# Minibinder variants against the tail fibers protein

Target, tail fibers protein: MILTEQETIRLREKVKTILSVGFHEVLFEKADGSIRRMTCTRDLDLLPYKEIQAPGPEAHKEPVSYIRVFDTKLNEWRSFCFNKLISVNGLQTETLLVL

Starting binder: SEEKKRERERDVKRLIALVKDFKALREFAKDMGKRWKKALKRAKASGESKEIIKMLGDNTAYFTLVYAAAKEKVKEEEARNQ

In silico complex, binder last:
Amino acid sequence: MILTEQETIRLREKVKTILSVGFHEVLFEKADGSIRRMTCTRDLDLLPYKEIQAPGPEAHKEPVSYIRVFDTKLNEWRSFCFNKLISVNGLQTETLLVL
Amino acid sequence: SEEKKRERERDVKRLIALVKDFKALREFAKDMGKRWKKALKRAKASGESKEIIKMLGDNTAYFTLVYAAAKEKVKEEEARNQ
Repeated sequence: MILTEQETIRLREKVKTILSVGFHEVLFEKADGSIRRMTCTRDLDLLPYKEIQAPGPEAHKEPVSYIRVFDTKLNEWRSFCFNKLISVNGLQTETLLVL
Repeated sequence: SEEKKRERERDVKRLIALVKDFKALREFAKDMGKRWKKALKRAKASGESKEIIKMLGDNTAYFTLVYAAAKEKVKEEEARNQ
């Protein structure tokens, strides 16, 4: 999906808020064109103890184009770009933008 | 509190005017409302700050309203298709 900078900032804030509580299913396109379905979270209460104590990826300024999320099935941090995001919990990106 | 309620209602009206898939919105908002409500109950029980409790409550209220509005739109669509 093609996004303006303002749309990317808005989408980032919406997705950050949504992922801050509980586990979520995110669907996105990888660089190779394949579709990935990932169960993930940014809820501090659901992170392993080790991940809570480490400096978060946001300790430094991050580009607005992507977000780091904790993949609960692989038990490791992953990232995706917002222009590759398809849905969160079945709600498509274009709808997430207007939440 | 009354100002925040009116703002929430305006936000939901604007959302409903822009959304195309009300079934997806209904299911999403139902799920989000449950998650935020559960988090709110836990935060109150564990003595979280008033600021965190307010934020959790505001998000619970928002998704509760979105769910109700999306549900109404789905009913309207189903009636139109009969």

All structures and binding outcomes here were computed, not measured.

## 1. S46R

Binder S46, in helix 2, had no steady contact with the target. With S46R, predicted binding got better, and this variant became the parent. R46 formed a salt bridge with target D45, and binder R42 came to rest against the same aspartate. The long, positive side chain probably reached a charge that serine could not.

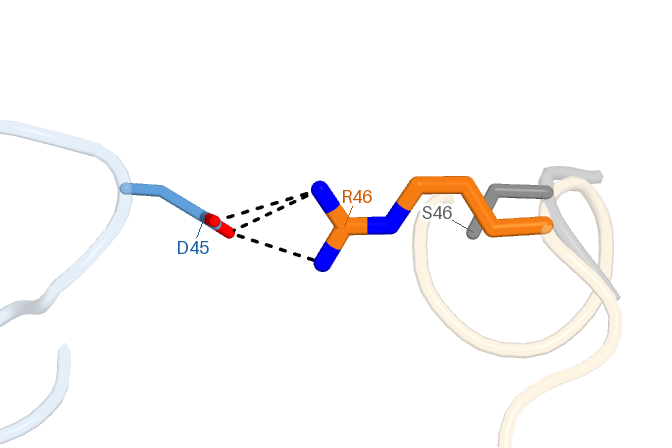
S46R beside target D45, with the old side chain gray, the new one orange and target residues blue. In every panel, a dashed line is a polar contact in that particular model; the description keeps to bonds found in a majority of the models.

## 2. M55F

Binder M55, in helix 3, made no consistent target contact. Judged against the parent, M55F improved predicted binding and was carried forward. F55 packed against target T17, suggesting that the broad ring covered surface the flexible methionine had missed. Binder R14 was no longer near the like-charged target R10, and binder R42 lost its packing against target D45.

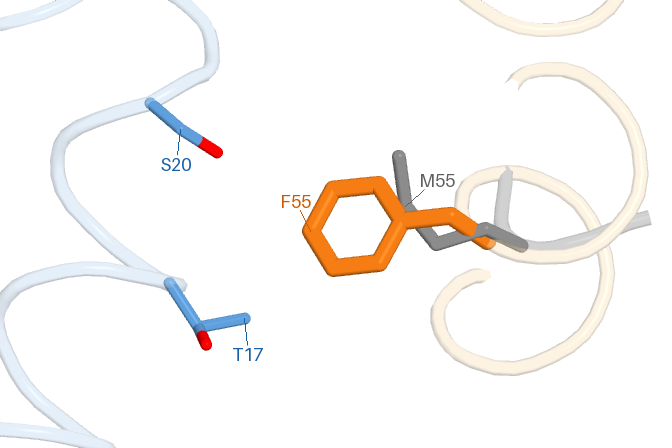
M55F with target T17 and S20.

## 3. F28M

Binder F28, in helix 2, lay against target I18, N89, L91 and L99. The F28M variant was predicted to bind far worse. M28 kept only L91, and binder R14 again sat near target R10. Methionine is hydrophobic, but apparently lacked the breadth to span this largely nonpolar patch.

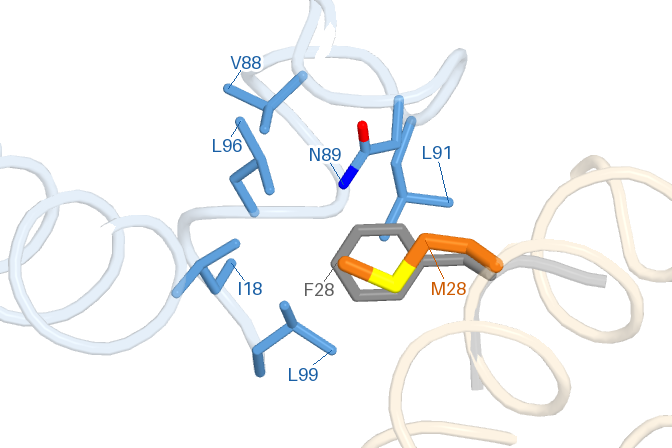
F28M with target I18, V88, N89, L91, L96 and L99.

## 4. F63H

Binder F63, in helix 3, only grazed target I18. Predicted affinity with F63H fell far below the parent's. The complex could not be modelled with confidence, so no contacts could explain the loss. One possibility is that the more polar ring disturbed hydrophobic packing that supported the binding face.

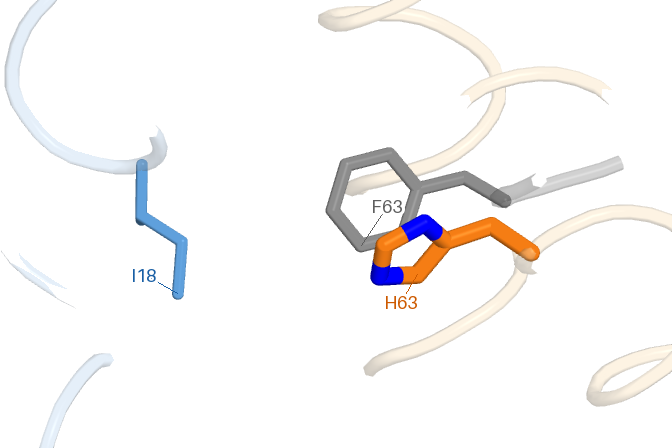
F63H with target I18.

## 5. F28V

F28V replaced the binder ring that touched target I18, N89, L91 and L99 with a small, branched side chain. Predicted binding got much worse. V28 retained only N89 and L91. Binder M32 shifted from target H24 to I18, and binder L25 lost target L91. Valine was probably too short to fill the space left by the ring.

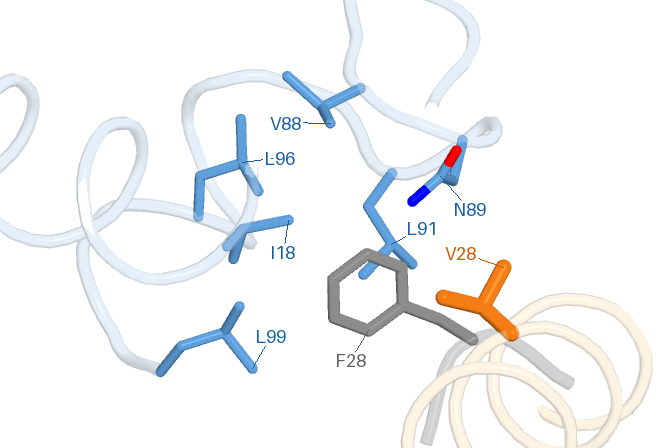
F28V with target I18, V88, N89, L91, L96 and L99.

## 6. F22L

Binder F22, in helix 2, had no lasting target contact. Compared with the parent, F22L made little difference to predicted binding and was not kept. L22 also stayed off the target, which may explain the tolerance. Binder V19 gained target T95, while binder F28 and R35 lost their packing against target L99 and H24, respectively.

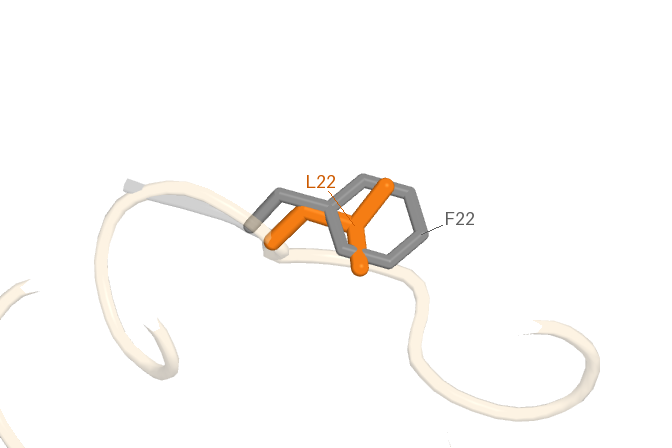
F22L, with no target residue near enough to draw.

## 7. W36F+T60Y

Binder W36, in helix 2, rested on target T17 and V21, while binder T60, in helix 3, had no steady target contact. The W36F+T60Y variant was predicted to bind better and became the parent.

F36 kept both contacts, and Y60 gained none. Binder M32 picked up target I18, and binder R35 now packed against target V21 and hydrogen-bonded to its backbone. Binder F28 lost target L99, and binder A39 lost its packing against target V21. The smaller ring at 36 may have let its neighbors settle closer, but neither mutation was tested alone.

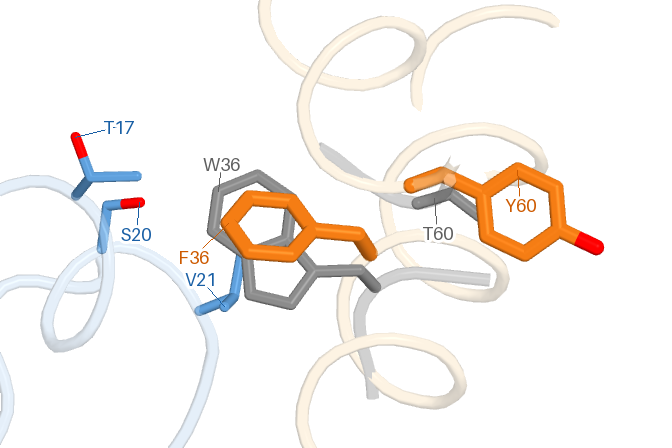
W36F+T60Y with target T17, S20 and V21.

## 8. R35N

Binder R35, in helix 2, hydrogen-bonded to the target backbone at V21 and F23 and packed against V21 and H24. R35N roughly retained the parent's predicted affinity and was not adopted. N35 kept only the interactions with V21, while binder F28 gained target V88 and L99. That extra packing may have offset the shorter side chain's losses.

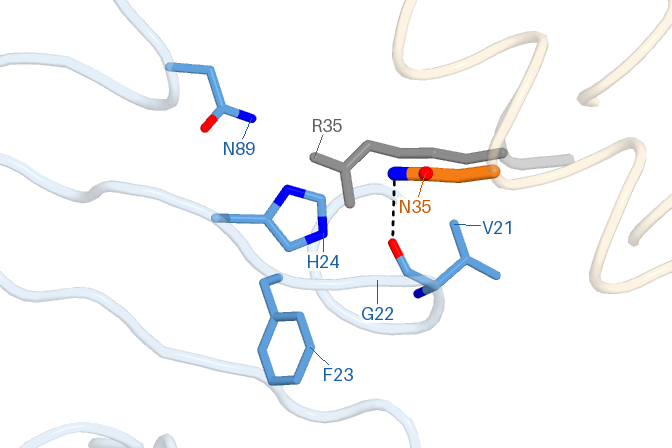
R35N with target V21, G22, F23, H24 and N89.

## 9. F36R

Binder F36 sat against target T17 and V21. With F36R, predicted binding got much worse. No reliable bound arrangement emerged. Since tryptophan and phenylalanine both fitted here, the likely cost was placing a charge against nonpolar surface without an acidic partner.

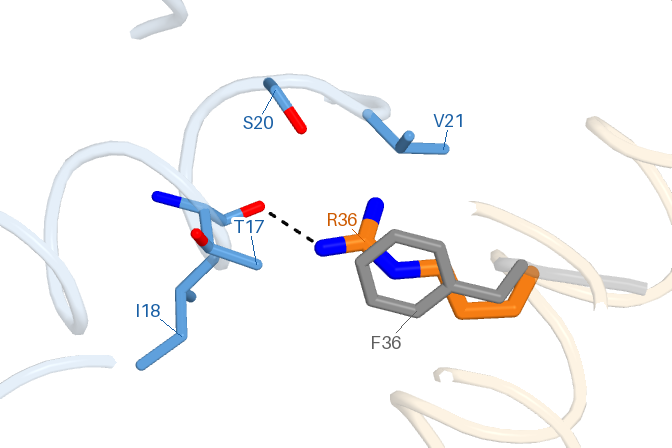
F36R with target T17, I18, S20 and V21.

## 10. R46K

Binder R46 formed a salt bridge with target D45. Judged against the parent, R46K left predicted binding about the same, and arginine stayed. K46 made the same bridge, suggesting that a positive charge on a long side chain mattered more than the group carrying it.

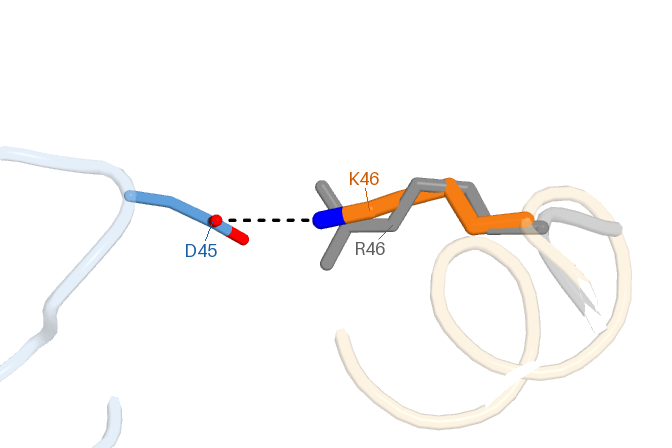
R46K with target D45.

## 11. F28Y+A39V

Binder F28 contacted target I18, N89 and L91, and binder A39, also in helix 2, just brushed target V21. For the F28Y+A39V variant, the modelled interface bound far worse. Y28 kept N89 and L91 but lost I18, while V39 packed against V21. The tyrosine hydroxyl may have been hard to bury, in keeping with the sensitivity of position 28, but A39V could also have contributed.

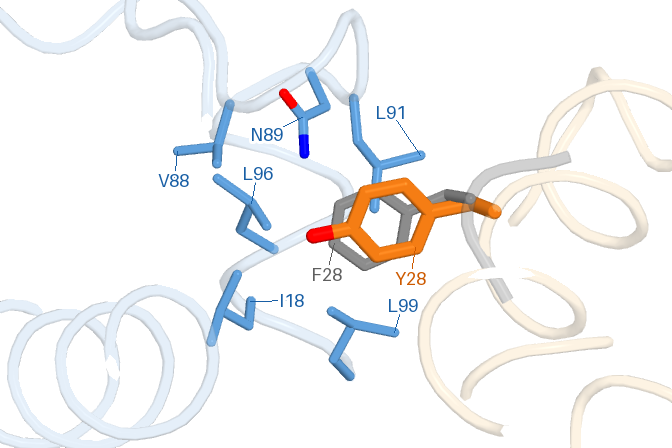
F28Y with target I18, V88, N89, L91, L96 and L99.

## 12. R14V+M32H

Binder R14, in helix 1, had no steady target contact, while binder M32, in helix 2, lay against target I18 and H24. Predicted affinity with R14V+M32H stayed near the parent's, and neither mutation was kept. V14 remained off the target, and H32 traded methionine's packing for a hydrogen bond to target N89. Binder A39 gained target V21, and binder R35 lost target H24. These gains and losses may have balanced.

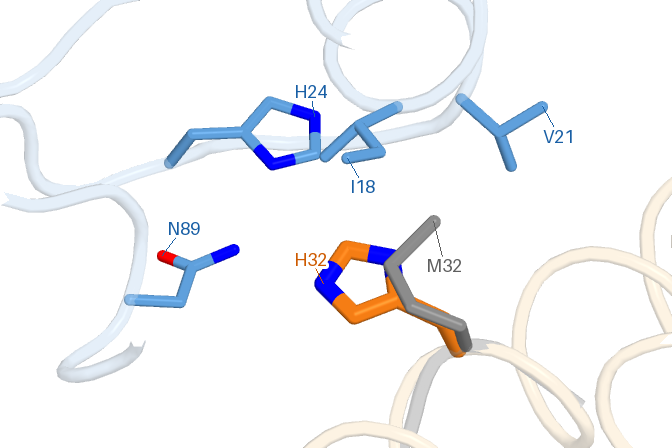
M32H with target I18, V21, H24 and N89.

## 13. F55H

Binder F55 packed against target T17. With F55H, predicted binding stayed about where it was, and the parent was unchanged. H55 touched T17 only lightly, so close packing there did not fully explain the earlier gain from M55F. A flat ring of either kind may have been enough.

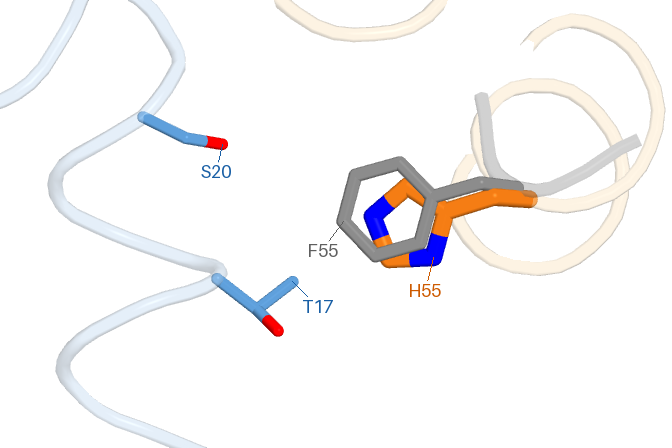
F55H with target T17 and S20.

## 14. R14Y

Binder R14 lacked a steady partner on the target. Relative to the parent, R14Y brought no clear change in predicted binding and was set aside. Y14 just reached target V98, probably too glancing a contact to help.

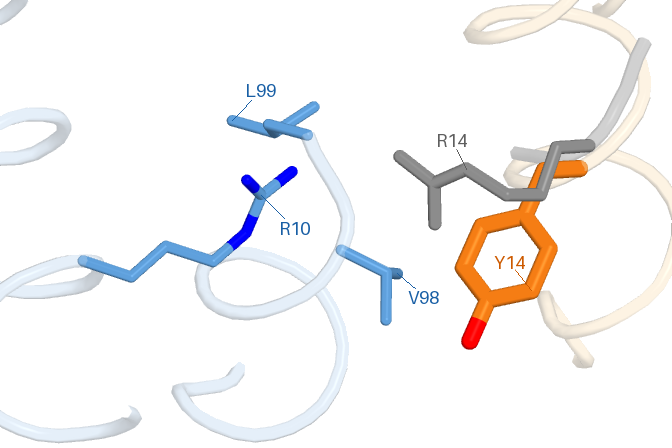
R14Y with target R10, V98 and L99.

## 15. R35L+N59Q

Binder R35 hydrogen-bonded to the backbone of target V21 and F23 and lay against V21 and H24. Binder N59, in helix 3, skimmed target T17. The R35L+N59Q variant was predicted to bind much like the parent and was not carried forward.

L35 lost the hydrogen bonds but packed against target V21 and G22. Q59 settled against target T17, and binder F28 gained target V88 and L99. Added packing plausibly compensated for the lost bonds, though the two mutations' effects could not be separated.

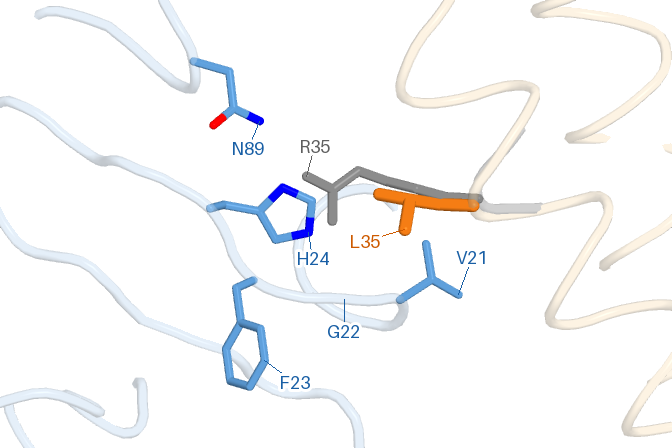
R35L with target V21, G22, F23, H24 and N89.

## 16. R14K

R14K preserved the positive charge of binder R14, which had no consistent target contact. Predicted affinity was essentially retained, and arginine stayed. K14 found no steady partner either, suggesting that this position contributed little.

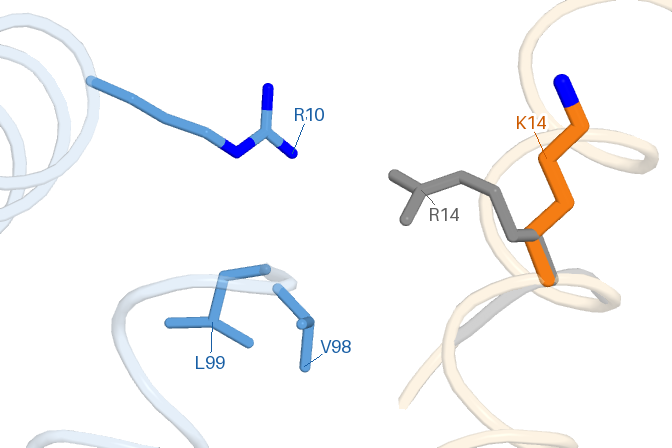
R14K with target R10, V98 and L99.

## 17. R42Y

In the parent, binder R42 on helix 2 formed a salt bridge with target D45. With R42Y, predicted binding stayed roughly level, and the mutation was not kept. Y42 made no steady target contact, while binder F28 gained target V88. The lost bridge may have been dispensable because binder R46 also paired with D45.

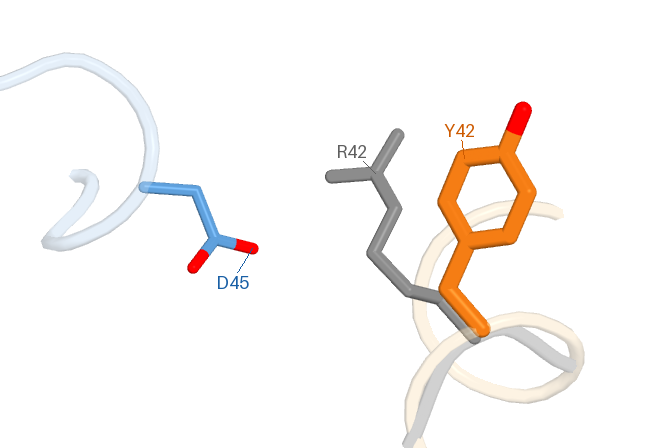
R42Y with target D45.

## Overall design

The best design was variant 7, which carried W36F+S46R+M55F+T60Y. It was predicted to bind far better than the start, and its interface was modelled with confidence.

Sequence: SEEKKRERERDVKRLIALVKDFKALREFAKDMGKRFKKALKRAKARGESKEIIKFLGDNYAYFTLVYAAAKEKVKEEEARNQ

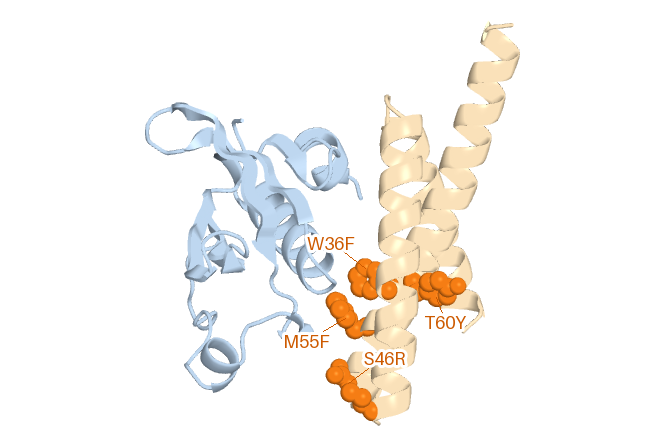
The whole complex, with the target pale blue, the binder pale orange and the W36F, S46R, M55F and T60Y side chains as orange spheres.

## What this target wants from a binder

The predictions favored a hydrophobic center on binder helix 2, with phenylalanine at 28 against target I18, N89 and L91, and an aromatic ring at 36 against target T17 and V21. They also favored arginine or lysine at binder 46 to pair with target D45, and phenylalanine or histidine at binder 55 near target T17. Binder L15, L18 and Y62 covered the target's V98 and L99 patch, but were never varied.

Binder positions 14, 22, 32, 35 and 42 tolerated the substitutions tried, even when hydrogen bonds or a second salt bridge were lost. The predictions argued against replacing binder F28 with a smaller side chain, putting a positive charge at 36, or combining F28Y with A39V. They also favored keeping binder F63 over histidine, despite how little of the target it touched.